# Reading an Interface, One Candidate at a Time

The target is holo-ACP synthase from Elusimicrobia bacterium UBA7019, possibly a single domain of it.

Target sequence: MNIGIDIEEIKRFQKLLKDKNFIELVFSRDEIEYCSSKKKNAVQHFAVRFAGKEAVWKAINKSKKLVITDISFKNSVLGKPEVYIKGKKASYIDISFSHNKTTVVAVAVSSK

Starting binder, a 78-residue minibinder and the first template: SELRRRKLWWIVRYAVKPPPPEEGVEEEVEELREEAEELGEEEAADDFLERYEEAGPKDEDEIIEILMKLLREVAAED

Modelled complex:
């Protein structure tokens, strides 16, 4: 069992998300559409998904060949984030997101 | 290329969360260089680490600007 955690400041993403190169290099098309739909809360949703990608990468330790766009998240019908690796659902990884007004945190646990 | 994509990840990581200029630069660079060696990622991390070390202590906005310039340079290599 492997664990990864990452914490990020939401404020740092306010400027970075104005750069299209940053957005497209970091986030999948589905993630961009989902996060942008949150309007004024979009920055928080982008930030926590970046933290999620880092947490997953730290947890699976075999990520030598993974890059940041290989890791993505989609919410289930019940609103729970689910991890996708290279477009395939990675059911062996559990992810949890949390935030306050300034900070996001993501925790990933992998059974492999 | 795969190397270019891995270089982009290292740059993005530090554009998002730059180490503190005074306390984190040398120690963080050493830790990241060691991690990169253990992962076989030395070549991918090298441009970022060299540029970051050369910049020295900068405020956060200056570090981010430098890293975003590097990001655009690496993205244009293809």
């Amino acid at each position: 069992m492997n664990i990864g955690i990452d914490i990020e400041e939401i404020k740092r993403f306010q400027k970075l998300l104005k750069d299209k190169n940053f957005i497209e290099l970091v986030f999948s098309r589905d993630e961009i559409e989902y996060c942008s739909s949150k309007k004024k809360n979009a920055v928080q949703h982008f930030a926590v998904r970046f933290a999620g990608k880092e947490a997953v990468w730290k947890a699976i330790n075999k990520s030598k060949k993974l890059v940041i766009t290989d890791i993505s998240f989609k919410n289930s019908v019940l609103g729970k984030p689910e991890v996708y690796i290279k477009g395939k659902k990675a059911s062996y990884i559990d992810i949890s997101f949390s935030h306050n007004k300034t900070t996001v945190v993501a925790v990933a646990v992998s059974s492999k | 290329s795969e190397l270019r994509r891995r270089k982009l990840w290292w740059i993005v990581r530090y554009a998002v969360k730059p180490p503190p200029p005074e306390e984190g630069v040398e120690e963080e660079v050493e830790e990241l260089r060691e991690e990169a060696e253990e992962l076989g990622e030395e070549e991918a991390a090298d441009d970022f680490l060299e540029r970051y070390e050369e910049a020295g202590p900068k405020d956060e906005d200056e570090i981010i600007e430098i890293l975003m310039k590097l990001l655009r340079e690496v993205a244009a290599e293809d």

Every structure and every effect on binding described here is the output of a prediction model; none was measured in a laboratory.

## Along the first helix

What does pairing R5Q with R13E do to binding? Both positions lie on the binder's first helix, and both mutations remove a positive charge, the second replacing it with a negative one. The template has no trustworthy predicted pose, so what the two arginines touch is unknown.

The pair is predicted to weaken binding, and the template stays as it was. The candidate has no dependable pose either, so the contacts can't explain the drop.

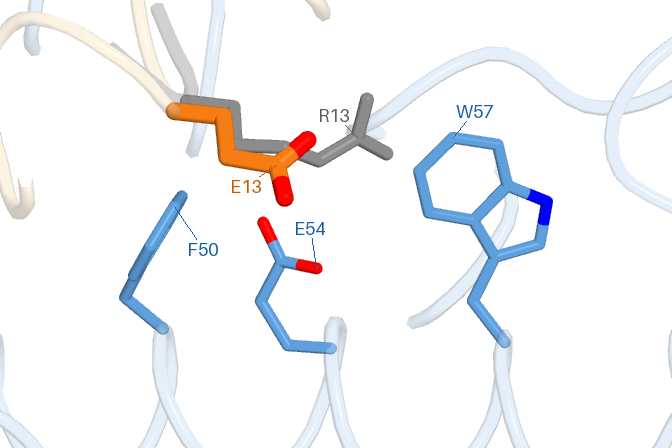
R13E, with the old side chain in gray, the new one in orange and the target's F50, E54 and W57 in blue. Dashes in these pictures mark polar contacts in a single prediction; a bond that most other predictions lack is treated as absent in the text.

Hypothetically, would W9M and A75M together make this binder worse at binding the target, or better? W9 is on the first helix and A75 on the fourth. Again, the template offers no reliable contacts for either.

Better, by prediction, and both mutations carry forward into a new template. A confident pose now appears: M9 lies against the target's L25, V67, I68 and T69, while M75 rests on N21. Methionine's long, greasy side chain probably suits the mostly nonpolar patch around M9, though the two mutations' shares can't be separated.

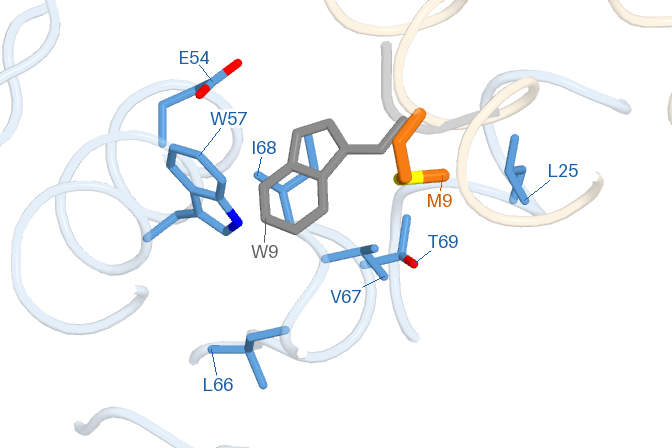
W9M beside the target's L25, E54, W57, L66, V67, I68 and T69.

Does the V12R, R13Y candidate retain, exceed or fall short of the template's binding? In the template, V12 nestles against the target's F22, V26 and F50. Its neighbor R13 lies along E54 and forms a salt bridge with it.

It falls far short in the prediction, and the template is kept. No reliable pose remains to show new contacts. A likely reason is that arginine brings charge to a greasy pocket while tyrosine gives up the charge that paired with E54.

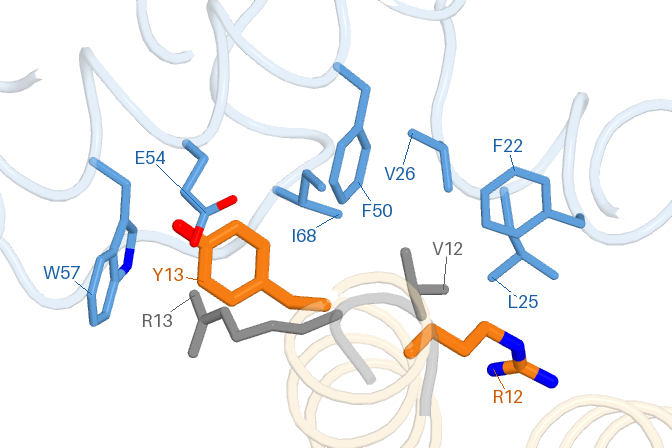
V12R and R13Y, with the target's F22, L25, V26, F50, E54, W57 and I68.

With respect to the target, is the R5H, V12L candidate predicted to bind more tightly than the template? R5 packs against the target's V67 and forms a salt bridge with D70. V12 sits among F22, V26 and F50, and leucine there would still be greasy, only larger.

No; binding is predicted to be much weaker, so the template doesn't change. The new side chains have no dependable placement. Histidine is a less reliable positive charge than arginine, which may cost the link to D70, but the candidate doesn't show how much V12L contributes.

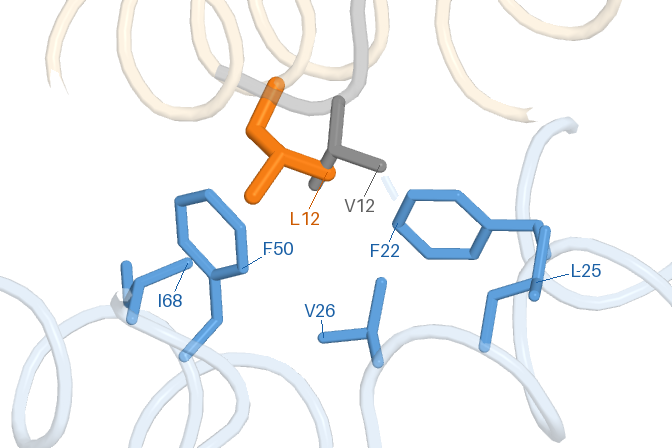
V12L near the target's F22, L25, V26, F50 and I68.

Does combining R13N with A15Y raise binding? R13 holds the target's E54 by packing and by charge. A15, two residues along the same helix, makes a small contact with the target's L16.

It doesn't; the model expects it to lower binding greatly, and both mutations are dropped. The pose is lost, so the new contacts can't be read. Asparagine is polar but uncharged, so it can't replace the salt bridge, and tyrosine may simply be too big for alanine's place.

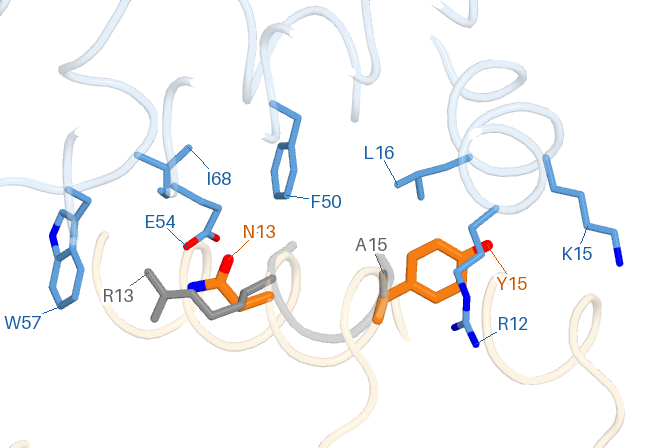
R13N and A15Y, with the target's R12, K15, L16, F50, E54, W57 and I68.

## The end of the first helix and the helices beyond

How would you characterise the binding outcome of K17Y with M68R? K17, near the end of the first helix, forms salt bridges with the target's D6 and E8, and its side chain hydrogen-bonds to the backbone of I7. M68, on the fourth helix, packs against L16, D19 and F22.

Severely impaired binding, by prediction; the template stands. Neither new residue has a trustworthy position. Tyrosine lacks the positive charge that answers D6 and E8, a plausible part of the loss, although M68R may be just as much to blame.

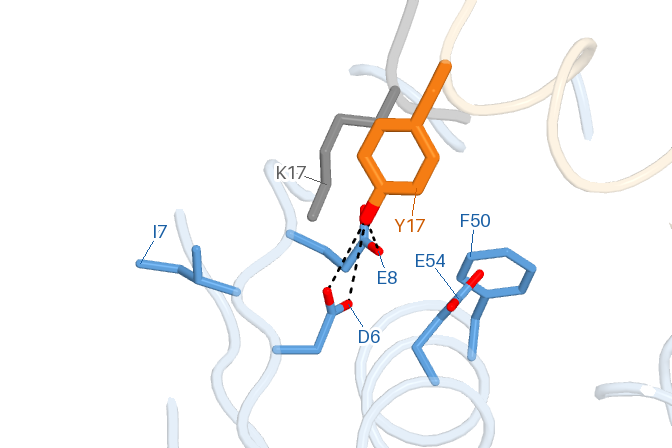
K17Y beside the target's D6, I7, E8, F50 and E54.

What does P18D plus E34I do to binding? P18 is in the loop just after the first helix and packs against the target's R12. E34, on the second helix, has no lasting contact with the target.

The prediction is weaker binding, and the template remains. With no confident pose, the fate of the R12 contact is unknown. Aspartate's charge is opposite to that of R12, so charge alone gives no reason for the loss, and the contacts leave it unexplained.

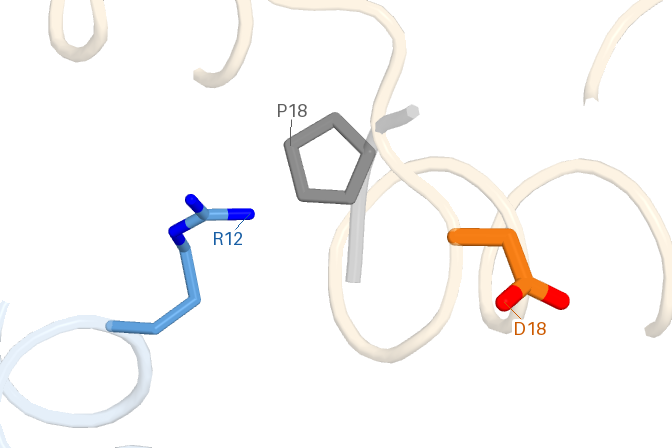
P18D and the target's R12.

Hypothetically, would E34D and E60D make this binder worse at binding the target, or better? Both mutations shorten an acidic side chain without changing its charge. E34 touches nothing steadily, while E60, on the fourth helix, has a salt bridge with the target's R12.

Neither: predicted binding is about the same, and the template is left alone. D60 keeps the salt bridge with R12, and D34 remains without a steady contact. The preserved charge probably explains why so little changes.

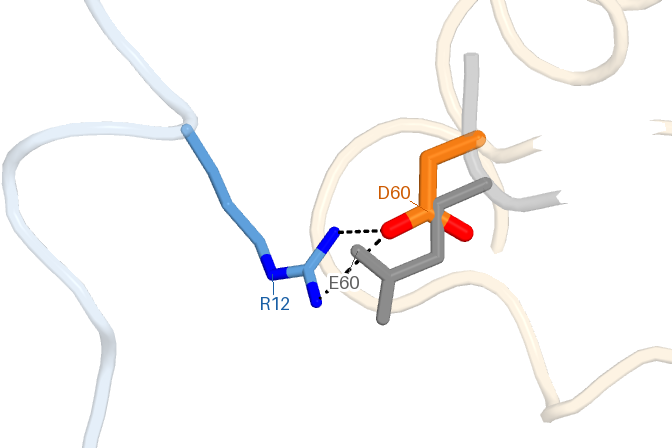
E60D and the target's R12.

## Back along the first helix and across to the fourth

Does the L8I, V12M candidate retain, exceed or fall short of the template's binding? L8 packs on the target's L25, and V12 on F22, V26 and F50. All the side chains involved, old and new, are greasy.

It falls far short, according to the model, so neither mutation is kept. No dependable pose survives. Since greasiness is preserved, the fit of size and shape may be what suffers, but the pair doesn't reveal which position matters more.

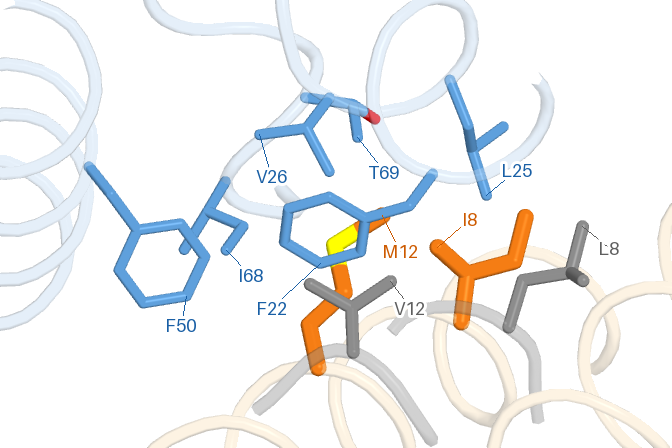
V12M and L8I, with the target's F22, L25, V26, F50, I68 and T69.

With respect to the target, is the E60K, M68R candidate predicted to bind more tightly than the template? E60 has its salt bridge with the target's R12, and M68 its packing against L16, D19 and F22. Both mutations introduce a positive charge.

No; binding is predicted to be far weaker, and the template holds. The new contacts are unresolved. Lysine at 60 would face R12 with a like charge, and arginine at 68 puts a charge where a greasy side chain met L16 and F22; either could contribute.

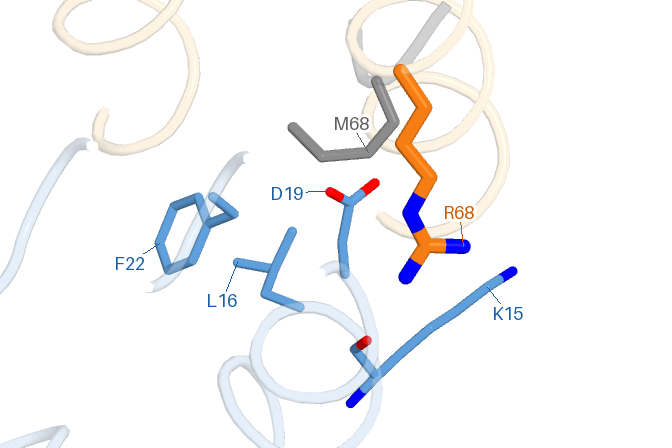
M68R, laid onto the earlier design's pose, with the target's K15, L16, D19 and F22.

Does R6P together with L8A raise binding? R6's side chain hydrogen-bonds to the backbone of the target's K64, and L8 packs on L25.

It doesn't; predicted binding falls, and the template is retained. The pose can't be trusted, so new contacts remain unknown. Proline can't supply arginine's hydrogen bond and tends to disrupt helices, while alanine offers L25 much less greasy surface.

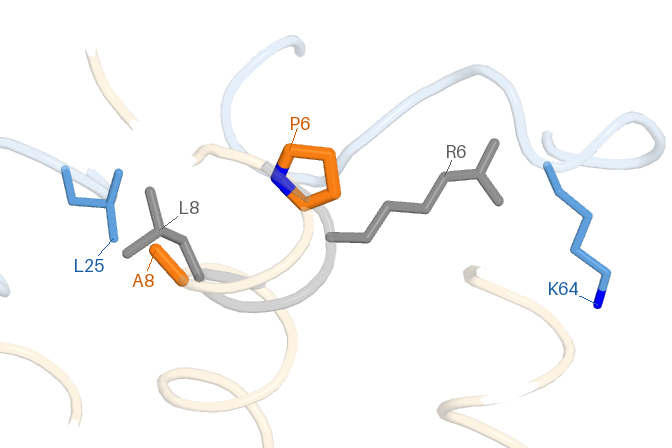
R6P and L8A near the target's L25 and K64.

How would you characterise the binding outcome of A15R with R72L? A15 makes its small contact with the target's L16. R72, on the fourth helix, forms a salt bridge with D19.

Strongly impaired binding, in the model's view, and the template persists. No reliable pose shows where the replacements go. Arginine is bulky and charged where a small side chain met L16, and leucine can't pair with D19; the two losses can't be told apart.

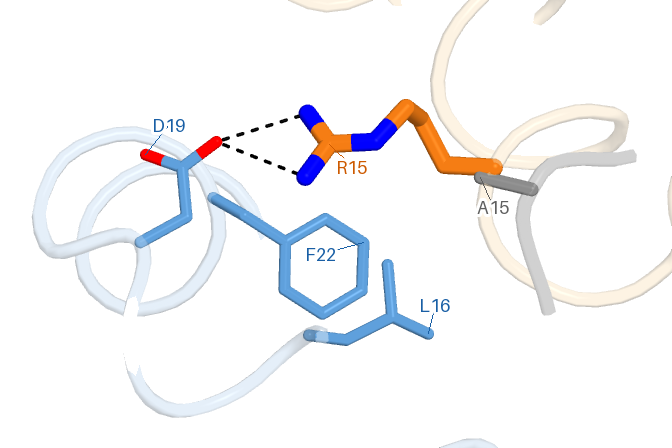
A15R beside the target's L16, D19 and F22.

What does R5Y with K17F do to binding? R5 packs on the target's V67 and pairs with D70. K17 pairs with D6 and E8 and hydrogen-bonds to the backbone of I7.

It is predicted to weaken binding greatly, leaving the template in place. The candidate has no confident pose. Two positive charges facing acidic target residues are gone, and the aromatic rings that replace them can't form those salt bridges.

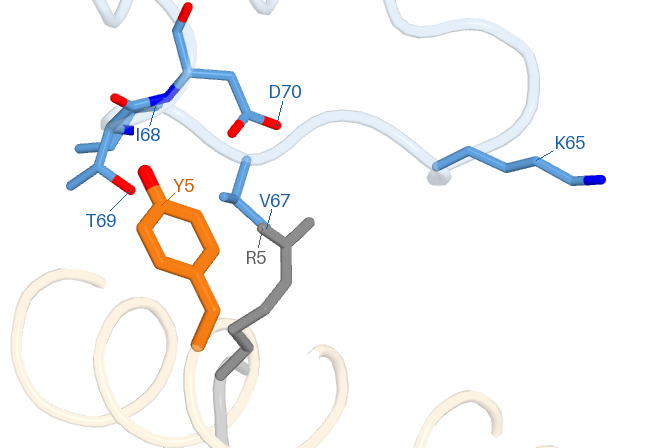
R5Y, laid onto the earlier design's pose, with the target's K65, V67, I68, T69 and D70.

Hypothetically, would V12R and R13Q make this binder worse at binding the target, or better? V12 fills the space by the target's F22, V26 and F50, while R13 packs on E54 and pairs with it. Glutamine is polar but neutral.

Worse, and by a wide margin, in the prediction; the template survives. New contacts can't be read. The likely problems are a charge among greasy residues and the loss of a positive charge opposite E54, though their separate costs are hidden.

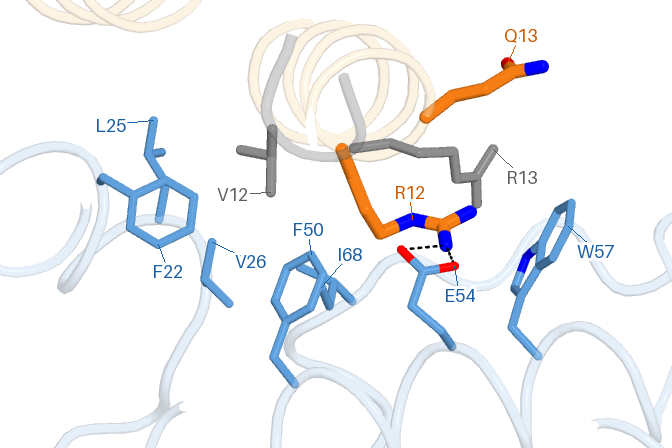
V12R and R13Q, with the target's F22, L25, V26, F50, E54, W57 and I68.

Does the L8M, M9L candidate retain, exceed or fall short of the template's binding? The two neighbors in effect trade identities. L8 packs on the target's L25; M9 covers L25, V67, I68 and T69.

It falls short of it, the model predicts, and the template keeps its original order. Without a dependable pose, the contacts don't say why. Both side chains remain greasy, so a difference in shape is the most that can be suggested.

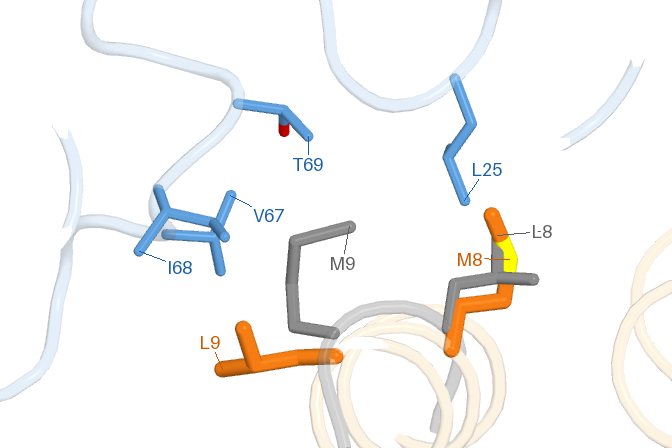
M9L and L8M, with the target's L25, V67, I68 and T69.

With respect to the target, is the R13N, R72M candidate predicted to bind more tightly than the template? Each arginine has an acidic partner on the target: E54 for R13 and D19 for R72.

No; binding is predicted to be weaker, and neither mutation is adopted. The pose is uncertain. Both replacements are uncharged, so the likely cost is the loss of one salt bridge or both.

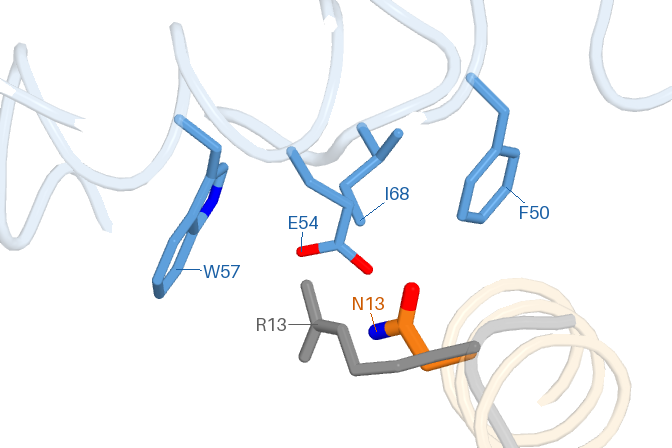
R13N beside the target's F50, E54, W57 and I68.

Does V12I with L71F raise binding? V12 packs against the target's F22, V26 and F50. L71, on the fourth helix, lies against N21 and F22. Both mutations add bulk while staying greasy.

It doesn't; the model has it lowering binding, and the template goes on unchanged. No trustworthy pose shows how the larger groups settle. Crowding is a reasonable guess, but it could arise at either position.

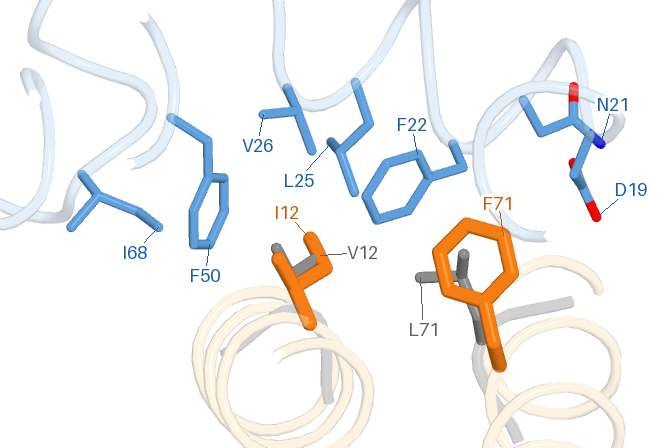
V12I and L71F, with the target's D19, N21, F22, L25, V26, F50 and I68.

## The loop, the fourth helix and the start of the first

How would you characterise the binding outcome of P18L with R72K? P18 packs on the target's R12 from the loop, and R72 has its salt bridge with D19. Lysine keeps the positive charge.

Greatly improved binding, by prediction, and both mutations carry forward into a new template. Yet L18 only grazes R12, and K72 has just a faint contact with N21. Elsewhere, the binder's K17 gains a salt bridge with the target's E54 but loses its hydrogen bond to I7's backbone and comes near the like-charged K58; the binder's E23 also comes near the like-charged E9. The added salt bridge may help, but these contacts don't account for so large a gain, or say which mutation earns it.

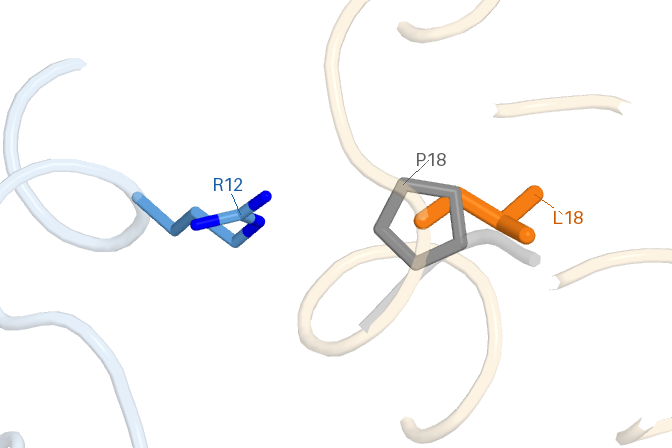
P18L and the target's R12.

What does L3E with M68F do to binding? L3, near the start of the first helix, has no steady contact with the target. M68 now packs on D19 and F22.

It is predicted to weaken binding severely, so the template is kept. E3 still touches nothing steadily. F68 reaches L16 and D19 but no longer F22. The binder's E60, D61 and I64 gain contacts with the target's R12, K15 and L16 respectively, while R5 loses V67 and A15 loses L16. Phenylalanine's rigid ring may fit less well than methionine's flexible chain, but L3E could also play a part.

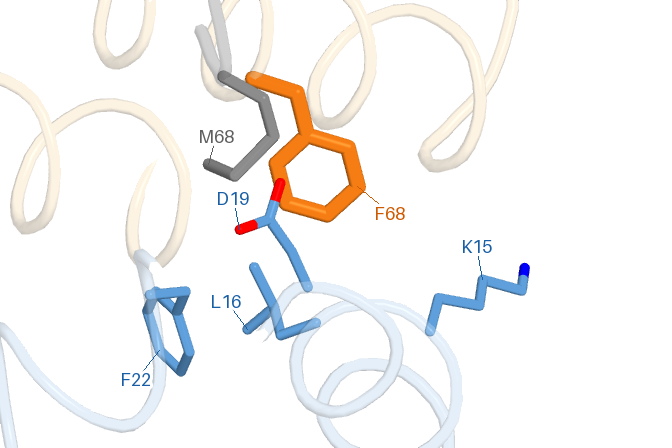
M68F, with the target's K15, L16, D19 and F22.

## The whole interface

The best design overall is the template carrying W9M, A75M, P18L and R72K. Its predicted binding is far better than the starting binder's, and its predicted pose is confident.

Final binder: SELRRRKLMWIVRYAVKLPPPEEGVEEEVEELREEAEELGEEEAADDFLERYEEAGPKDEDEIIEILMKLLKEVMAED

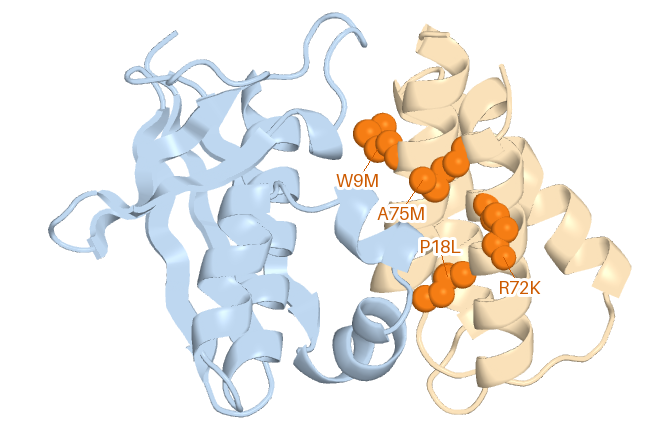
The whole final complex, with the target in pale blue, the binder in pale orange and the side chains that differ from the start as orange spheres.

## What this target wants from a binder

The predictions favor a first helix that combines greasy and positively charged contacts. L8, M9 and V12 cover the target's L25, V26, F22, F50, W57, V67 and I68. Every replacement tried at 8 and 12 accompanies a predicted loss, even when it is greasy, so shape seems to matter as well as polarity. At 9, methionine arrives with a gain and leucine with a loss.

Positive charge is favored at R5, R13 and K17, which face D70, E54 and the acidic group D6, E8 and E54. No neutral replacement there escapes a predicted loss. A15 seems best kept small.

On the fourth helix, M68 and L71 supply greasy contact near F22, and M75 touches N21. Arginine and phenylalanine at 68 both come with large predicted losses. An acid at 60 suits the target's basic R12 and K15, and aspartate appears to serve as well as glutamate. At 72, lysine comes with a gain and the uncharged leucine and methionine with losses, which hints that positive charge helps there. In the loop, leucine at 18 looks promising, and aspartate doesn't.

What to avoid, then, is charge in the greasy patches, lost positive charge opposite the acids, and extra bulk at tight positions. These lessons remain tentative, because every candidate changes two residues at once and no mutation is tested alone.